Substitutions in a minibinder against an Asticcacaulis DUF1398 protein

The target is a DUF1398 domain-containing protein from Asticcacaulis.

Target sequence: MDAHIVESTLKLSLAEQITFPEVVMRLAQSGTERYLVDIPGQRHLAWGTDGSSHVGAYDYDAGDIPLTFDAAAVKSAITDIQHGRIKYLTFMDLIVRAGCCHYWVFISGRQAIYFGRDGSQHIEHFPSAS

Starting binder sequence: SEVGELIARIFWELLEPVVPEDIDEAIDYAEEALEELEEEAEEVDEEEREEIEDIIEFLEELLEELKEKRAQSQ

All the structures and binding outcomes described here are computed predictions, and none has been measured.

The first step makes R9Q, F11L, E16L and L62V in the binder, and the modelled interface deteriorates sharply, leaving no reliable pose. In the starting design, F11 on helix 1 lies against target P21, E22 and M25, and L62 on helix 3 meets target Q29, while R9 and E16 have little or no contact. Shrinking both packing residues may matter, but the four effects cannot be separated. The starting design remains the reference, the best design so far, on which each step builds.

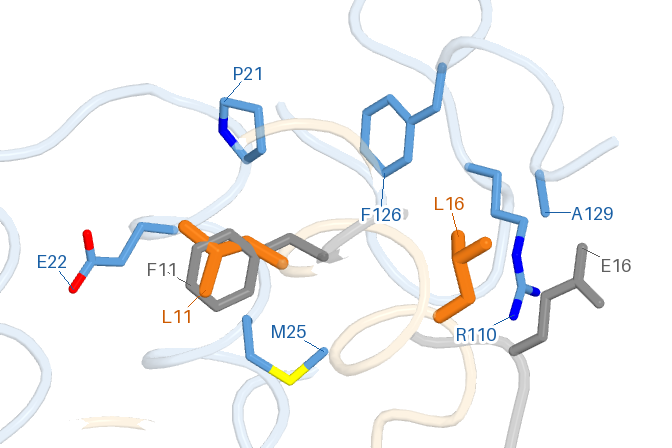
E16L and F11L overlaid on the reference pose near target P21, M25 and R110, with old side chains gray, new ones orange and target residues blue. The close-ups each come from a single predicted structure, whose polar contacts are dashed; the description keeps to bonds found in a majority of the models.

With F11M alone, the modelled interface improves. Methionine keeps the contacts with target P21, E22 and M25. On helix 3, I55 now reaches target E22 and F58 reaches target Q29, although L15 loses a backbone hydrogen bond to target R110. A flexible hydrophobic chain in place of a rigid ring may let that helix settle closer. This variant becomes the reference.

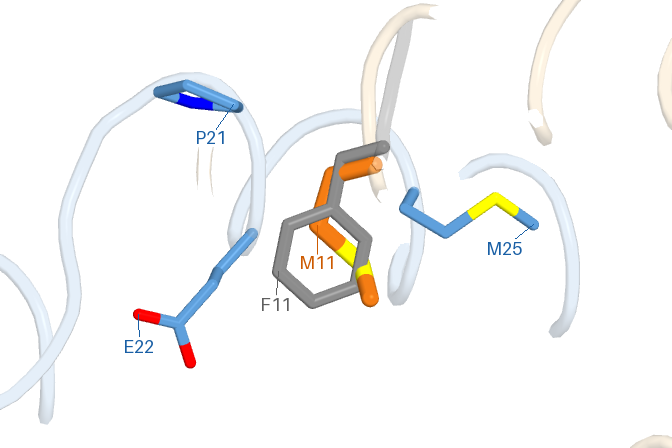
F11M beside target P21, E22 and M25.

Next come L14V and L62M, and the modelled interface deteriorates badly. The binder can no longer be placed with confidence. L14 normally rests on target M25 and L62 on target Q29. Valine is shorter than leucine and less comfortable in a helix, which could explain the loss, though either substitution may be responsible.

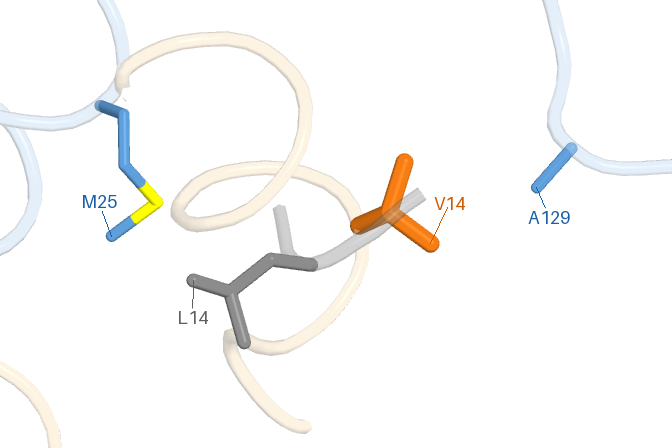
L14V laid onto the reference pose, with target M25 and A129.

Combining L15K, D54I, L62V and E65Q brings a large deterioration in the modelled interface, and the pose becomes uncertain. L15K is a natural suspect, since it puts a charge where leucine sits among the nonpolar target residues V24, M25 and F126. However, L62 and E65, which both engage target Q29, change too, as does the peripheral D54.

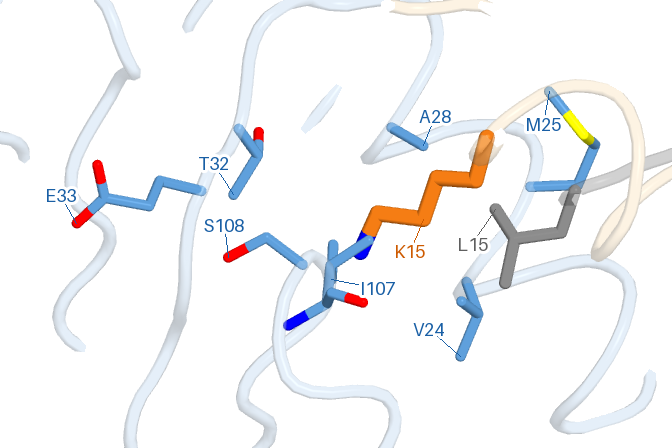
L15K superposed on the reference pose near target V24, M25 and I107.

L15M and E16I follow, and the modelled interface deteriorates steeply, with no dependable placement. In the reference, E16 forms a salt bridge with target R110 and touches target A129. Isoleucine cannot supply that charge pairing, and methionine may also fit the L15 site less well.

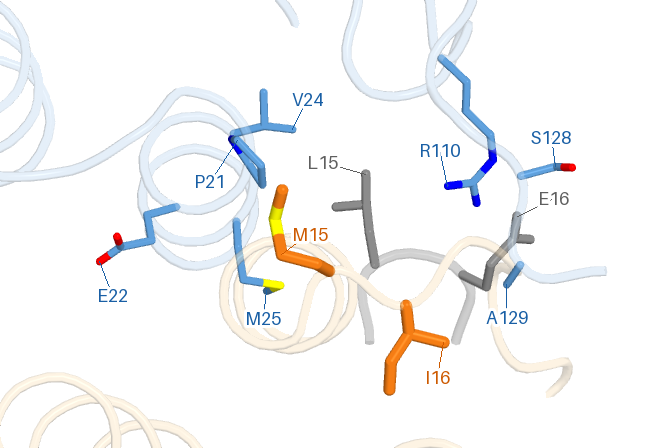
L15M and E16I on the reference pose, with target V24, M25, R110 and A129.

When E13A is paired with F58K, the modelled interface deteriorates severely and no clear binding mode remains. The F58 ring spans target M25, R26 and Q29, so lysine would remove a broad packing surface and bring positive charge near an arginine. Shortening E13, which touches target A129, may add to the cost.

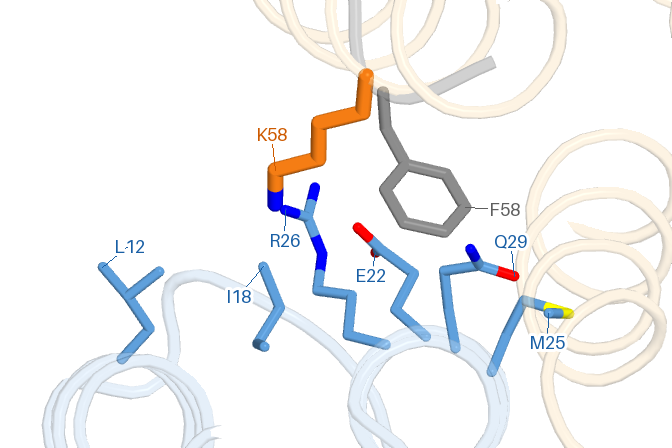
F58K overlaid on the reference pose beside target M25, R26 and Q29.

The next step introduces E16Y, V18T, V19M and E65N. The modelled interface deteriorates greatly, and there is no trustworthy pose to inspect. All four original residues make contacts: E16 pairs with target R110, V18 and V19 lean on target M25 and S108 respectively, and E65 hydrogen-bonds to target Q29. No single substitution can take the blame.

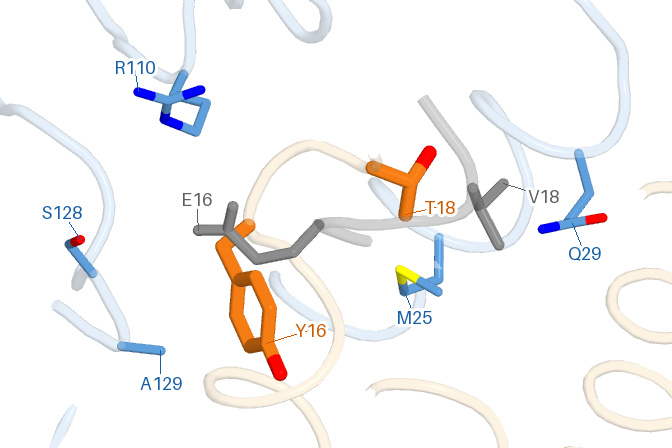
E16Y and V18T with target M25, Q29, R110 and A129.

With I7V, E13D, L14P and E65D, the modelled interface deteriorates drastically and the binder has no settled position. Proline is the likeliest cause, because it lacks the backbone NH that a helix needs and would disturb helix 1 where it meets target M25. The shorter aspartates might also fail to reach target A129 and Q29.

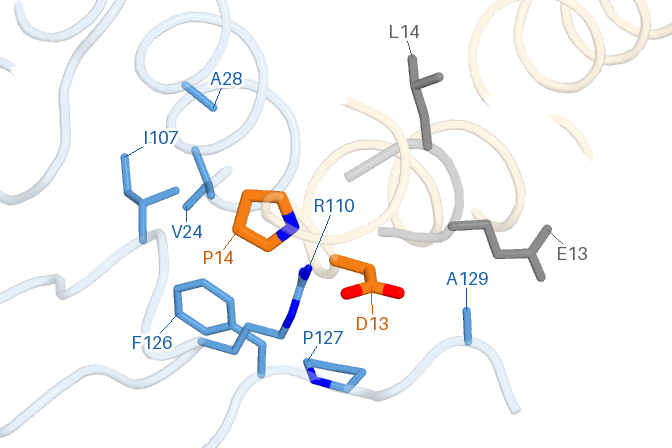
L14P and E13D laid onto the reference pose near target V24, F126 and A129.

I7D is tried by itself, and the modelled interface deteriorates sharply, losing any well-defined pose. I7 has no persistent target contact in this reference, so the contacts do not explain the result. Aspartate might upset the binder's own packing or be repelled by nearby target E22.

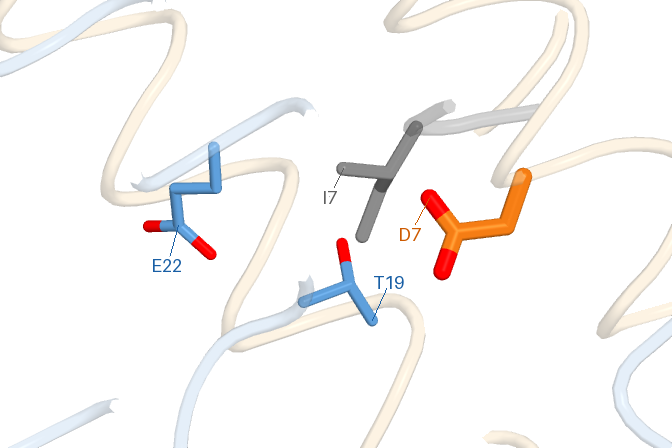
I7D with target T19 and E22.

Under E13R, the modelled interface deteriorates markedly. Arginine still touches target A129, and L62 gains a contact with target M25. However, E16 loses its salt bridge to target R110, and V18 and V19 come away from target M25 and S108. Reversing a charge one turn from E16 plausibly makes this stretch less welcoming to the target's arginine.

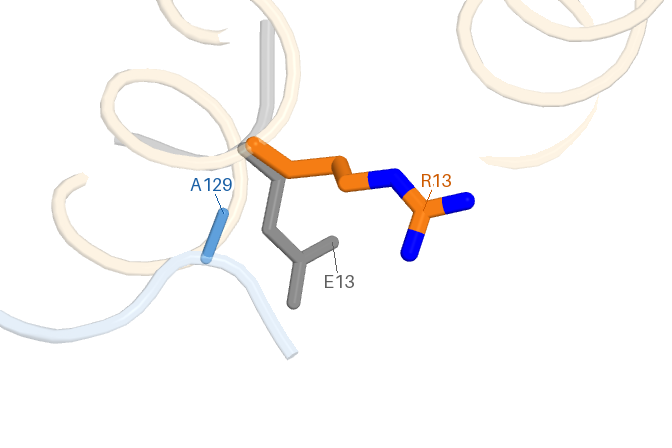
E13R next to target A129.

M11Q, W12F, V19R and F58E go in together, and the modelled interface deteriorates severely, with no convincing pose. Three hydrophobic contact residues become polar or charged. Meanwhile W12, whose indole lies among target F20, P21, V24, F126 and P127, shrinks to a smaller ring. Lost nonpolar packing is a reasonable reading, though the share due to W12F is unknown.

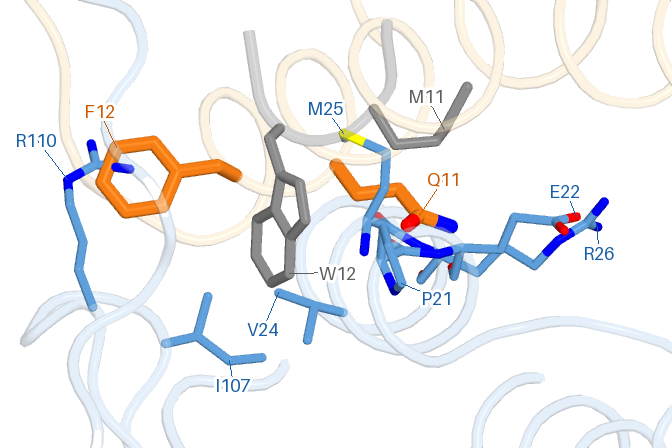
W12F and M11Q superposed on the reference pose, with target P21, E22, V24 and M25.

The following step makes V19L, P20D, E51R and S73L, and the modelled interface improves. L19 trades valine's contact with target S108 for target I107 and R110. D20 forms a salt bridge with that arginine, and E16 now packs against it as well. R51 pairs with target E22, while L73 makes no lasting contact. Better charge matching and leucine's longer reach may both help, but neither is isolated. All four substitutions pass into the new reference.

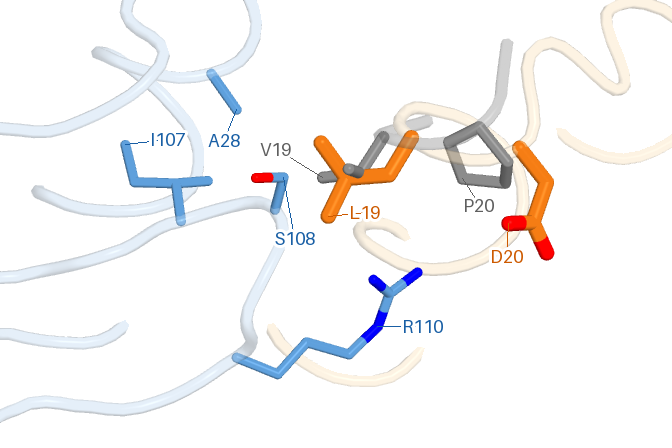
V19L and P20D with target I107, S108 and R110.

After M11E and F58L, the modelled interface deteriorates greatly, and the binder shifts. E11 hydrogen-bonds to target T19, but leaves target M25 and sits near the like charge of target E22. L58 meets target E22 instead of M25, R26 and Q29, and W12 loses target V24. New contacts, including a salt bridge from E61 to target R26, apparently cannot compensate.

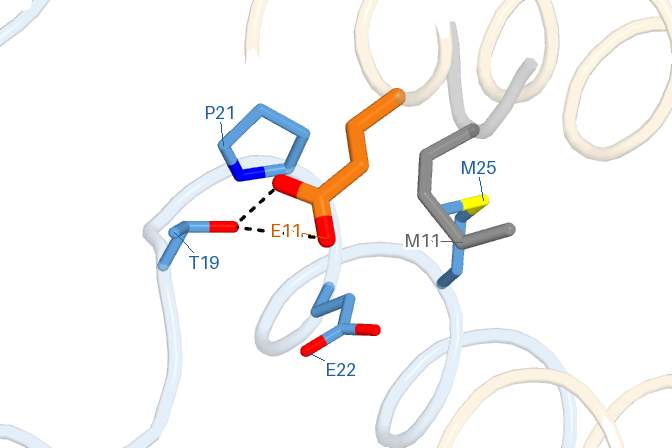
M11E among target T19, P21, E22 and M25.

V18K on its own makes the modelled interface deteriorate steeply, leaving the pose unresolved. V18 is one of the hydrophobic side chains surrounding target M25, and a long, charged lysine probably suits that environment poorly.

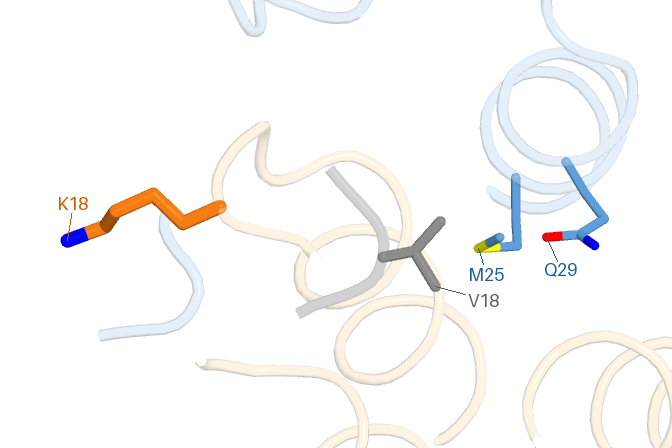
V18K overlaid on the reference pose beside target M25 and Q29.

With L19F, the modelled interface deteriorates. The ring keeps target I107 and reaches target E33, T49 and S108, but gives up target R110, and L15 loses target M25. Phenylalanine may be too bulky here, making its new contacts at the expense of more useful ones.

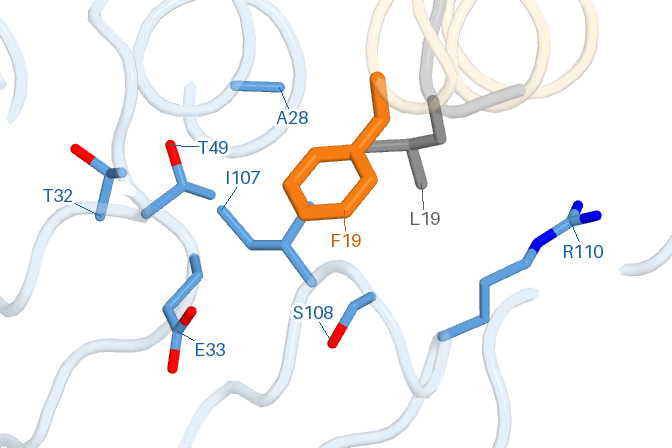
L19F with target E33, T49, I107, S108 and R110.

V18N comes next, and the modelled interface deteriorates, though less than with lysine. Asparagine still touches target M25, so no lost contact accounts for the result. Taken together, the two substitutions suggest that this position prefers a nonpolar side chain and tolerates a small amide better than a long, charged chain.

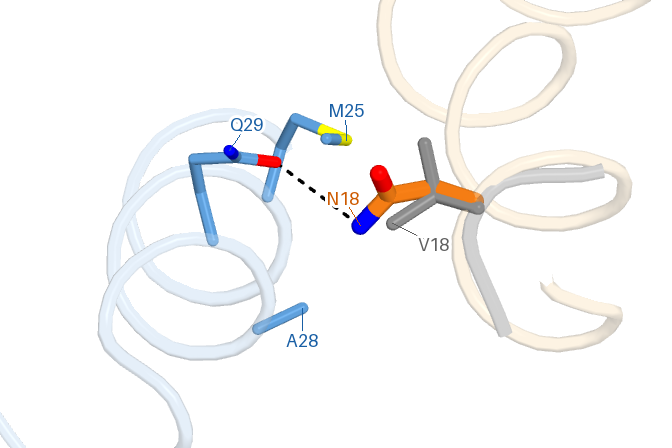
V18N near target M25, A28 and Q29.

M11L, L14F, V18S and F58A are then combined. The modelled interface deteriorates drastically, and no credible placement emerges. All four original residues touch target M25, so the variant probably dismantles much of the hydrophobic cradle around it, although the individual costs are unknown.

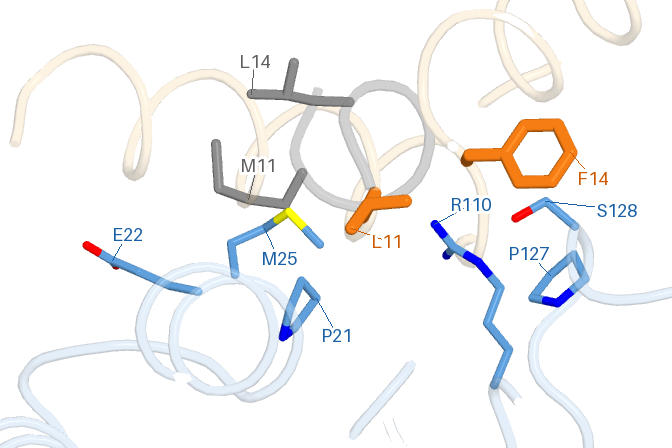
M11L and L14F with target P21, E22 and M25.

The set I7S, A8S, E13R and L62V makes the modelled interface deteriorate. In the current reference, I7 and A8 rest on target E22 and P21 respectively, whereas the serines only graze the target. V62 keeps target Q29 and adds target M25, which V18 loses. E16 gains a hydrogen bond to the backbone of target A129 but loses its salt bridge to target R110. The V18 and E16 losses echo E13R alone, which points toward that substitution without proving it.

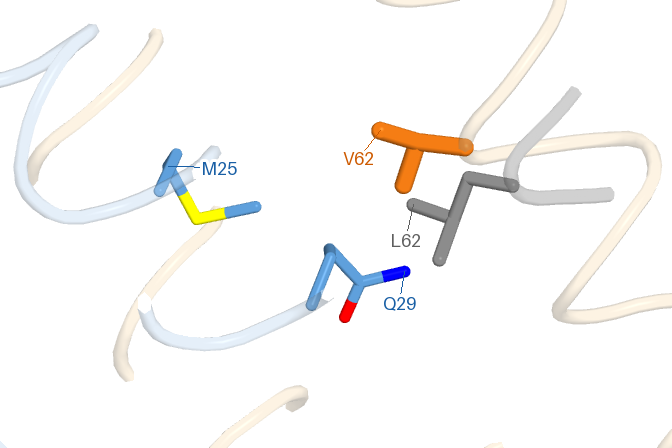
L62V beside target M25 and Q29.

With G4D and L62V, the modelled interface improves, and both substitutions are kept. D4 has no stable target contact, V62 meets target Q29 as leucine does, and I7 loses target E22, so the contacts do not explain the gain. Replacing glycine might steady the start of helix 1. The result also suggests that L62V need not be at fault in the earlier combinations containing it.

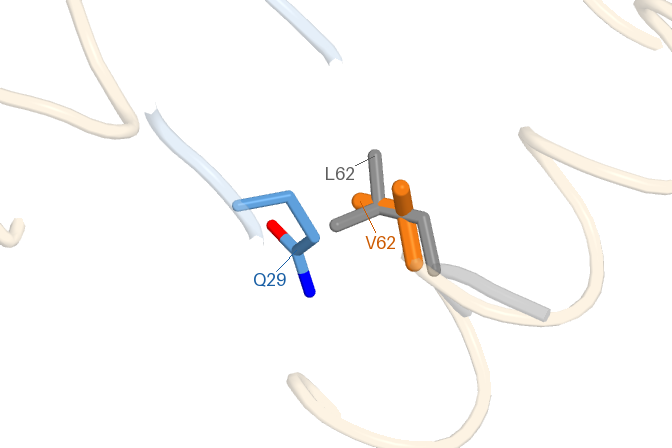
L62V next to target Q29.

This design is the best overall, and its modelled interface is confidently placed and greatly improved over the start. It carries G4D, F11M, V19L, P20D, E51R, L62V and S73L.

Final binder sequence: SEVDELIARIMWELLEPVLDEDIDEAIDYAEEALEELEEEAEEVDEEERERIEDIIEFLEEVLEELKEKRAQLQ

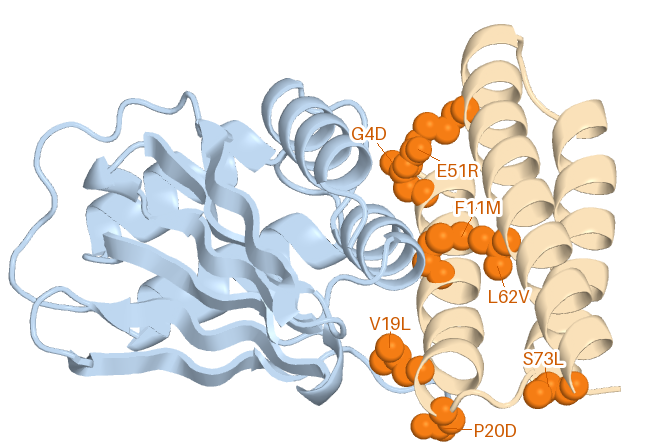
The whole final complex, with the target pale blue, the binder pale orange and side chains that differ from the start as orange spheres.

The predictions favor a binder that surrounds target M25 with hydrophobic side chains, here M11, L14, L15 and V18 from helix 1 and F58 from helix 3. Methionine is preferred to phenylalanine at position 11, and valine to asparagine or lysine at 18. Alongside them, W12 covers the patch around target F20, P21 and F126, though it is never varied alone. Leucine at 19 suits target I107 and R110 better than a larger ring does.

Around that core, the predictions favor acidic residues at binder positions 16 and 20 facing target R110, with V62 packing against target Q29 and E65 hydrogen-bonding to it. The salt bridge from R51 to target E22 is less certain, since it is absent from the final contacts. They disfavor charged or polar side chains around target M25, arginine at binder position 13, aspartate at 7 and, probably, proline in the middle of helix 1.